A phenylalanine on a loop of bacterial ribulose-phosphate 3-epimerase marks the site considered here, beside a helical surface bearing tyrosines and charged residues. The binder is a helical miniprotein of 63 residues. Every structure and every shift in binding described below comes from computation, not experiment.

Target sequence: MKEIKIVPSLMCCDFLNLNNEIKDLEKSGVDLFHIDIMDGNFVDNFAMSGTEIKSIKRITNIPLDVHLMVKEPLRYIKYFVDAGADIITVHIEACTHLNRTLQEIKNNNVKVGIALNPGTSHLLLEPIVDYLDIVLIMAVNPGFAGQDFIPSTVNKVKKTRDFLNSLGFNNVEIEVDGHIDIQTIPPLYDAGARIFVAGTAGLFYGDRNYEENVKKLRSCVY

Starting binder: SYSEEEIDAFIDSFPENARAYLRRMAKSEKEYSYIEQMYAISKESGGKLSLFDLMMELFKLMS

A model of the two together, with the target as the first chain:
């Protein structure tokens, strides 16, 4: 099966022209919008806010893939649900009460994602896999755009795919974020990833012809 | 309501990455007004809130 999801990293947009950026990306046939929320604590940066999520939700039907790079996110889940998140992904490393945090997301009828930093083993998924719709594998250290792809990510995706399947969770999709382009997608796809968060390397470059760039990304696995 | 000097001092009170984010926000009239509202919240809370905490407080008020 060659069907993949191309997901723009919206922190890469021109924020002075965000409405047109969203319309142009939607017209390009993207599958989700990836919204990075950073707290300056879990990562030493800031990207987007709940106010921007609400604004984007009003102008598009493309589902919102909200990535919380936030320490102890439990107390914020309800606010991001109310802002219009369709998927909420928390970092496994950020949650003292991981099980309770995933329960909160699931109880709000939002798709549940878990993110693993490059140094975090896929084996930690075992106790909480029942909650999951998506596993996000970071191919760069979280917090900053424009980093180089971490090559060991390909093997980690394969180990994660094999592990999830061995537990009976073939339905859990693997998402990858970090230096996604026509060179990195094919080995990640062969390893079992299907959702690709595209930023400066694969989508927000050159003259920013999003339709052409999305087409290139999809074509690389045919 | 607040002078540019007061808002500049408020922005400069944060760590470098928070300052960079706030300077990006300050380029837009709409987002500059969010900075002014966060400054008001910061003053009422005794000036100890992180930028993320201020953004969340503003978001809660707008919800």
């Amino acid at each position: 099966m060659k069907e993949i999801k191309i997901v723009p990293s919206l922190m890469c947009c021109d924020f002075l022209n965000l409405n047109n950026e969203i319309k142009d990306l939607e017209k390009s046939g993207v599958d989700l919008f990836h919204i990075d929320i950073m707290d300056g604590n879990f990562v030493d940066n800031f990207a987007m806010s709940g106010t921007e999520i609400k604004s984007i939700k009003r102008i598009t039907n493309i589902p919102l893939d909200v990535h919380l790079m936030v320490k102890e996110p439990l107390r914020y889940i309800k606010y991001f649900v109310d802002a219009g998140a369709d998927i909420i992904t928390v970092h496994i490393e950020a949650c003292t009460h991981l099980n309770r945090t995933l329960q909160e997301i699931k109880n709000n009828n939002v798709k549940v994602g878990i993110a693993l930093n490059p140094g975090t083993s896929h084996l930690l998924l075992e106790p909480i896999v029942d909650y999951l719709d998506i596993v996000l594998i970071m191919a760069v250290n979280p917090g900053f755009a424009g980093q180089d792809f971490i090559p060991s990510t390909v093997n980690k995706v394969k180990k994660t795919r094999d592990f999830l399947n061995s537990l009976g969770f073939n339905n859990v999709e693997i998402e990858v974020d970090g230096h996604i382009d026509i060179q990195t997608i094919p080995p990640l796809y062969d390893a079992g990833a299907r959702i690709f968060v595209a930023g400066t390397a694969g989508l927000f470059y050159g003259d920013r012809n999003y339709e052409e760039n999305v087409k290139k990304l999809r074509s690389c696995v045919y | 309501s607040y002078s540019e000097e007061e808002i500049d001092a408020f922005i400069d009170s944060f760590p470098e990455n928070a300052r960079a984010y706030l300077r990006r926000m300050a380029k837009s009239e709409k987002e500059y007004s969010y900075i002014e509202q966060m400054y008001a919240i910061s003053k009422e809370s005794g000036g100890k809130l992180s930028l993320f905490d201020l953004m969340m407080e503003l978001f809660k008020l707008m919800s």

The loop phenylalanine is target F46, which binder A18, Y21 and L51 surround. Binder helix 2 follows this loop, while helix 4 extends toward target Y76 and Y79. Substitutions always refer to the binder, and each is made on the best design so far.

## Design 1: F52M

F52M is predicted to be neutral. The flexible methionine keeps the phenylalanine's contacts with target I37, D39 and Y76 but loses V70. Elsewhere, binder Y21 gains hydrogen bonds to target S49 and E52, while binder A18 leaves target F46 and binder N17 loses its bond to the target D44 side chain. These shifts may offset each other, and the starting design is retained.

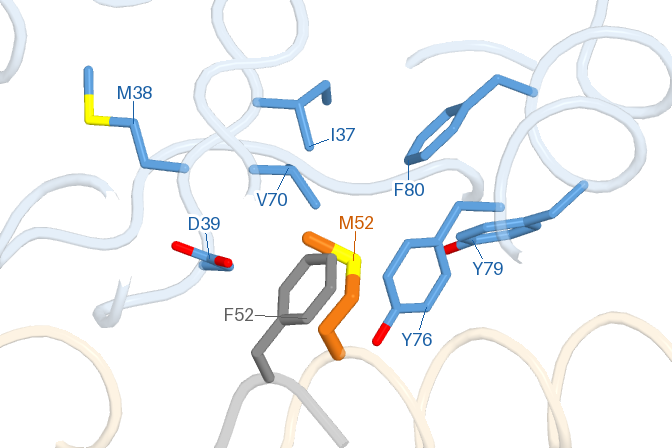
F52M near target I37, D39, V70 and Y76, with the old side chain in gray, the new one in orange and target residues in blue. Only one of the repeated predictions is pictured each time, with dashes for its possible hydrogen bonds; the discussion ignores those that don't recur across predictions.

## Design 2: F52T

With F52T, the binder is predicted to bind far worse, and it cannot be placed reliably on the target. Threonine is short and polar, and probably cannot span the space between target I37, V70 and Y76 as phenylalanine and methionine do.

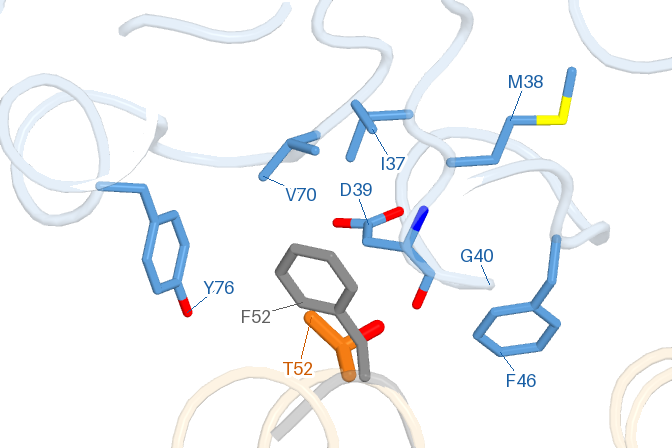
F52T overlaid on the earlier pose, near target I37, D39, V70 and Y76.

## Design 3: Y21F

Y21F is far inferior by the score, leaving the binding geometry uncertain. Tyrosine rests against target F46 and A47, and phenylalanine lacks only its hydroxyl. The hydrogen bonds seen in design 1 suggest a role for that group, but the starting design lacks them, so its contacts do not explain the loss.

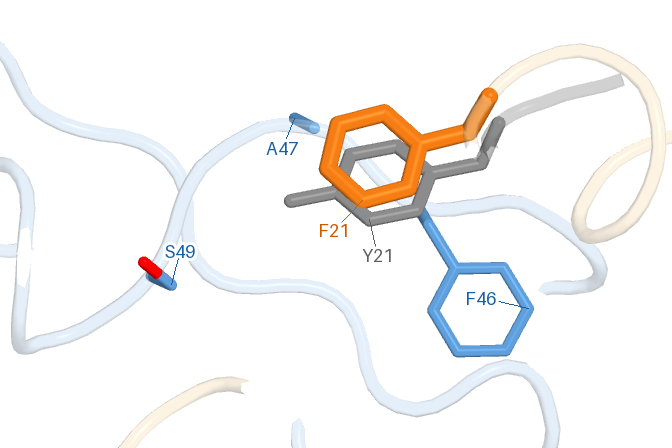
Y21F overlaid on the earlier pose, beside target F46, A47 and S49.

## Design 4: M55V

M55V is expected to give a much weaker binder, for which no dependable pose emerges. Methionine on helix 4 reaches target S49. Valine may be too short to do so, and its branching near the backbone is less suited to a helix.

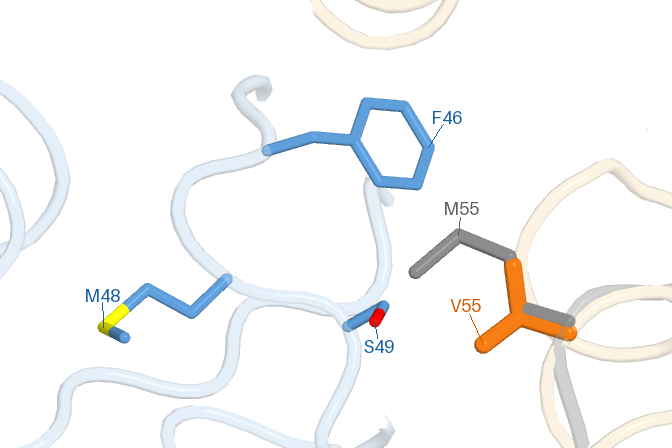
M55V beside target F46, M48 and S49.

## Design 5: M56P

M56P is predicted to be strongly deleterious, and the complex is no longer well defined. Methionine lies against the rings of target Y76, Y79 and F80. Proline offers less nonpolar surface and cannot donate a backbone hydrogen bond, so it probably also distorts helix 4.

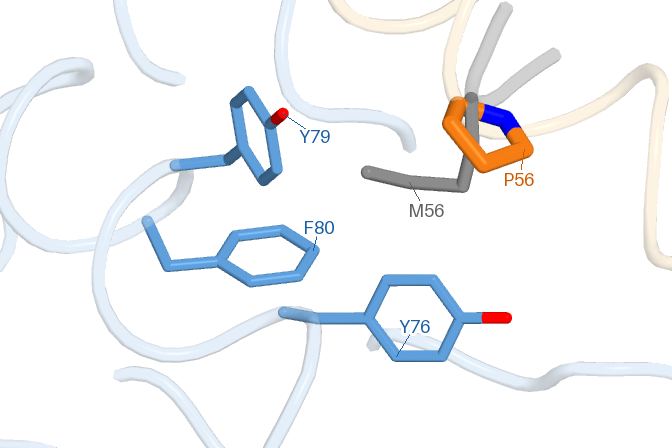
M56P overlaid on the earlier pose, facing target Y76, Y79 and F80.

## Design 6: P15D + M55Q

The pair P15D + M55Q is superior by the score and becomes the best design so far. Binder P15, in a loop, has no persistent target contact, and the aspartate replacing it sits near the like charge of target D44. Q55 only grazes target F46 and S49, although it preserves a long side chain compatible with a helix. These contacts do not explain the gain, and neither substitution can be credited alone. Both are carried forward.

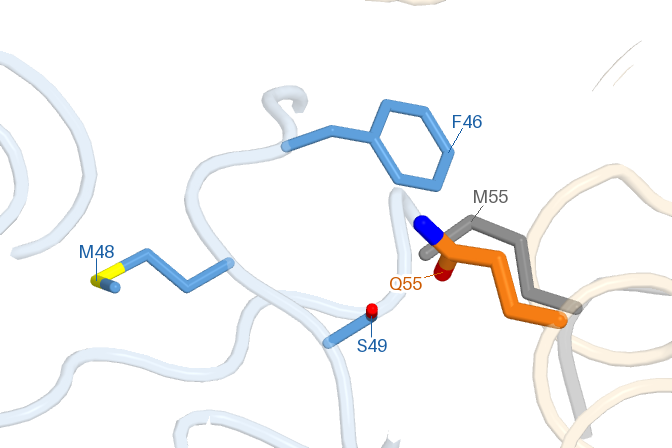
M55Q beside target F46, M48 and S49.

## Design 7: E31K

E31K is predicted to bind worse. Glutamate on helix 3 lies close to target E52, so reversing its charge might seem helpful, but the lysine forms no lasting contact with the target. The contacts leave the decline unexplained: removing an apparent repulsion need not produce an attraction.

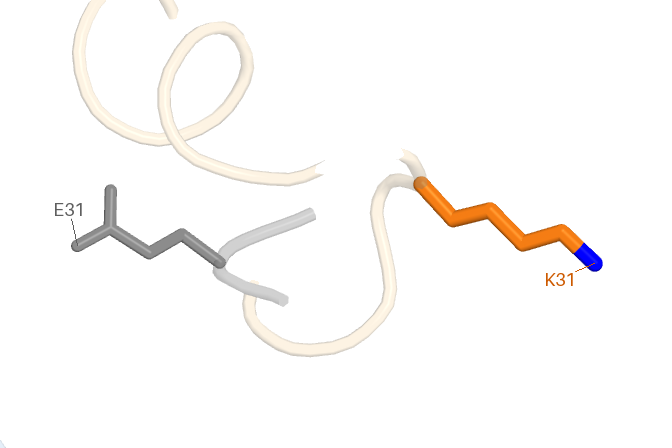
E31K with the old binder overlaid on the new pose and no target residue near enough to draw.

## Design 8: F52M

Made alongside D15 and Q55, F52M is predicted to be beneficial, and it is carried forward in the best design so far. Methionine now retains target I37, D39, V70 and Y76 and also reaches F80. Its neighbor, binder D53, gains a salt bridge to target R75 and a hydrogen bond to Y76, while binder M56 loses target F80 and binder K60 loses Y79.

The flexible chain may let helix 4 settle into a more favorable position. Comparison with design 1 shows that a substitution's predicted value can depend on the surrounding sequence.

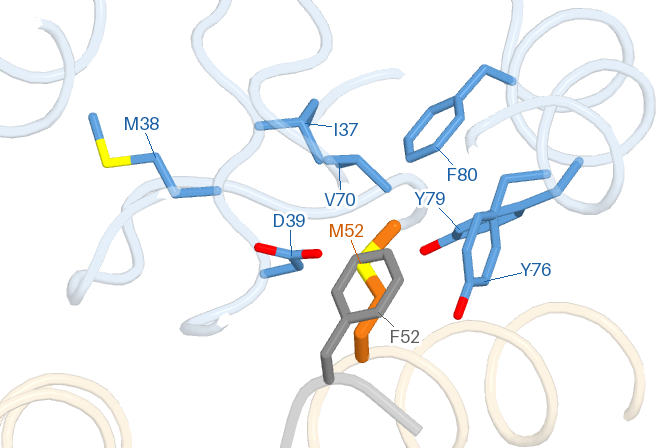
F52M among target I37, D39, V70, Y76 and F80.

## Design 9: F59R

A far weaker binder is expected from F59R, whose placement on the target is unreliable. The phenylalanine on helix 4 fits among target G50, K54, Y79, D82 and A83. Arginine could in principle pair with D82, but it probably covers this patch poorly and brings positive charge near K54.

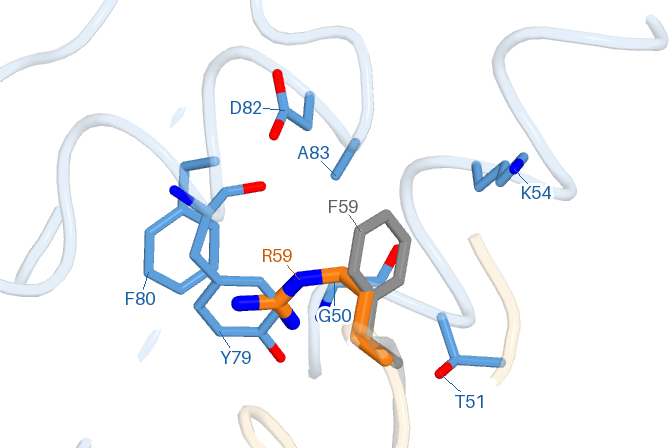
F59R overlaid on the earlier pose, near target G50, K54, Y79, D82 and A83.

## Design 10: L51W

By the score, L51W is far inferior. Tryptophan touches target F46 just as leucine does, so its bulk brings no new partner. Binder Q55 loses target S49, while binder Y21 gains a hydrogen bond to target E52. The large ring may crowd the start of helix 4, though these modest shifts hardly account for so large a decline.

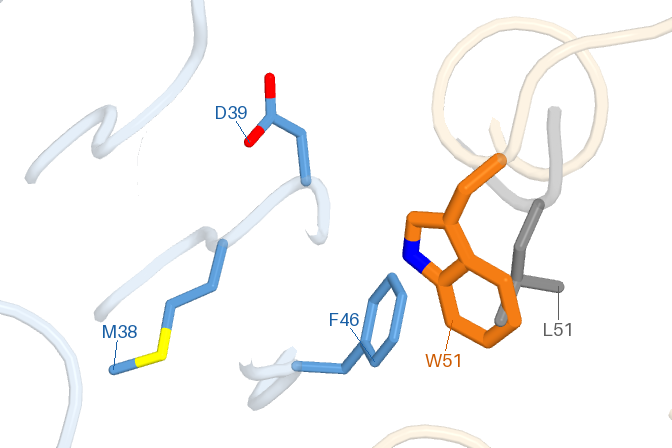
L51W beside target M38, D39 and F46.

## Design 11: R24F + M52Y

Together, R24F + M52Y are predicted to be highly deleterious, and no trustworthy pose results. Binder R24 touches target F15, donates a hydrogen bond to the A47 backbone and forms a salt bridge with target E52. Phenylalanine can make neither polar interaction. Tyrosine at binder position 52 may also bury a hydroxyl where phenylalanine and methionine are tolerated, but the two effects cannot be separated.

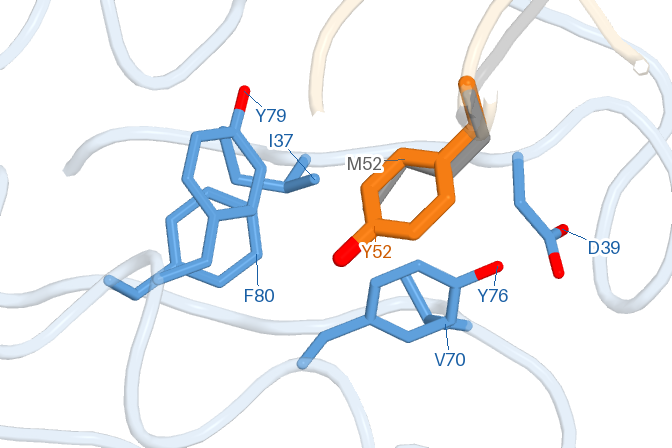
M52Y overlaid on the earlier pose, among target I37, D39, V70, Y76 and F80.

## Design 12: Y21E + D53A

The design with Y21E + D53A is predicted to bind much worse, and its orientation is unresolved. Glutamate replaces the ring against target F46 and A47 with a negative charge, not far from target E52. Alanine cannot maintain the bonds from binder D53 to target R75 and Y76. Either loss could be responsible.

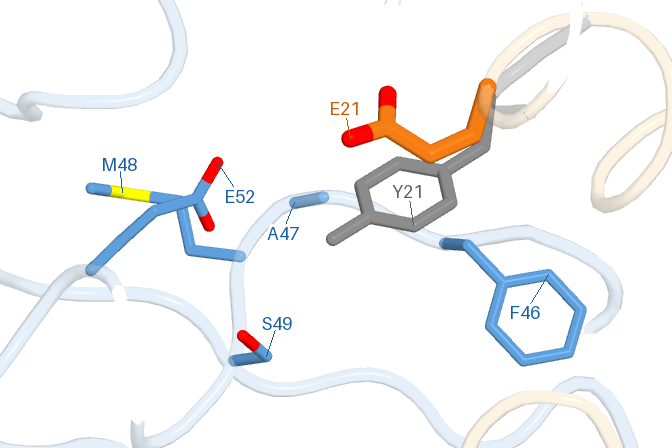
Y21E overlaid on the earlier pose, near target F46, A47, S49 and E52.

## Design 13: Y21G

Y21G is expected to be a far weaker binder and yields no convincing complex. Glycine removes the whole side chain facing target F46 and A47 and may loosen helix 2. Taken with Y21F, this suggests that the position needs the complete tyrosine, hydroxyl included.

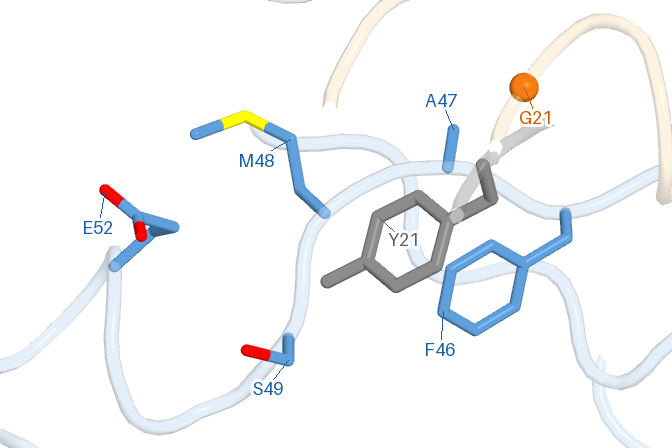
Y21G near target F46, A47, S49 and E52.

## Design 14: A18E + K27V

A18E + K27V is inferior by the score. Glutamate keeps alanine's contact with target F46, though it sets a charge beside a nonpolar ring. Valine, further along helix 2, loses the contact that the longer lysine makes with target L16. Binder Y21 gains hydrogen bonds to target S49 and E52, which evidently do not compensate. Either substitution may carry the cost.

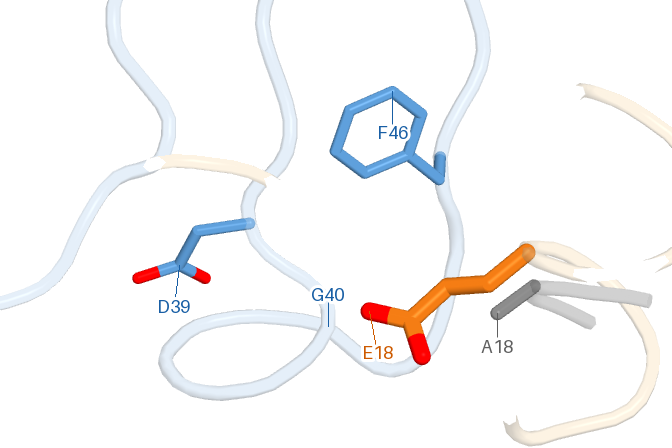
A18E beside target D39, G40 and F46.

## Design 15: L51Q + F59W

Binding is predicted to be far worse with L51Q + F59W, and the modelled arrangement is doubtful. Glutamine presents a polar amide to target F46 in place of leucine's hydrocarbon. Tryptophan may be too large for the space between target G50, Y79 and A83. Both positions are also sensitive in single substitutions, but their shares here are unknown.

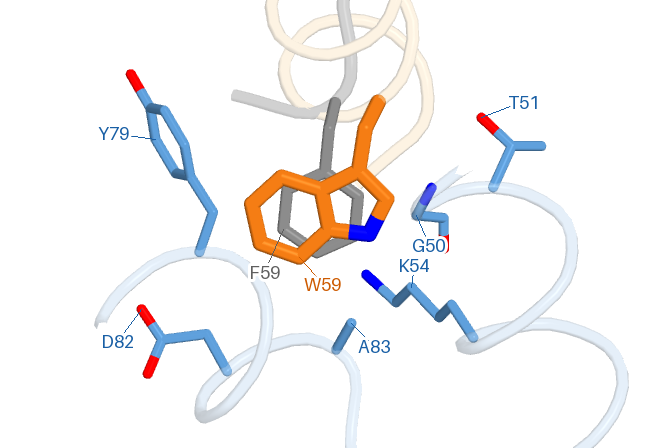
F59W near target G50, K54, Y79, D82 and A83.

## Design 16: Y21L + D53F

Y21L + D53F is predicted to be severely deleterious, with no credible placement of the binder. Leucine offers target F46 and A47 a nonpolar surface but lacks tyrosine's ring and hydroxyl. Phenylalanine cannot reproduce the polar bonds of binder D53 to target R75 and Y76. Because D53 changes only alongside Y21, its own importance remains uncertain.

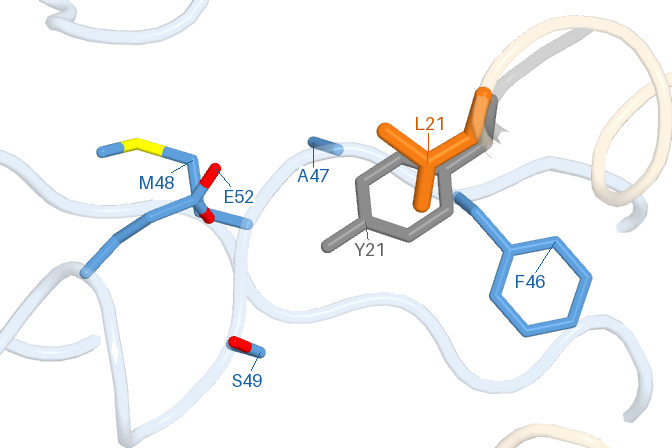
Y21L overlaid on the earlier pose, near target F46, A47, S49 and E52.

## The resulting design

The best design overall is design 8, carrying P15D + F52M + M55Q. It is far superior to the starting design by the score, and its interface is predicted with confidence.

Final binder: SYSEEEIDAFIDSFDENARAYLRRMAKSEKEYSYIEQMYAISKESGGKLSLMDLQMELFKLMS

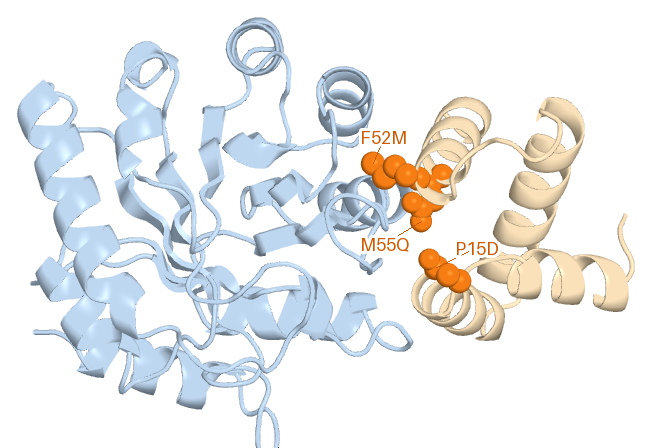
The final complex, with the target in pale blue, the binder in pale orange and the side chains that differ from the start as orange spheres.

Around target F46, the predictions favor tyrosine at binder position 21, a moderately sized leucine at 51 and, less certainly, alanine at 18. Along helix 4, they favor a substantial nonpolar side chain at 52 to reach target I37, V70 and Y76, with methionine preferred once D15 and Q55 are present. They also favor a long, helix-compatible residue at 55, methionine at 56 against target Y76 and Y79, and phenylalanine at 59 beside target G50 and A83.

Binder R24 and D53 supply salt bridges to target E52 and R75 and appear worth keeping, although neither is tested alone. The predictions argue against replacing Y21, against short branched residues at 52 or 55, and against tryptophan at 51, proline at 56, arginine at 59 and lysine at 31.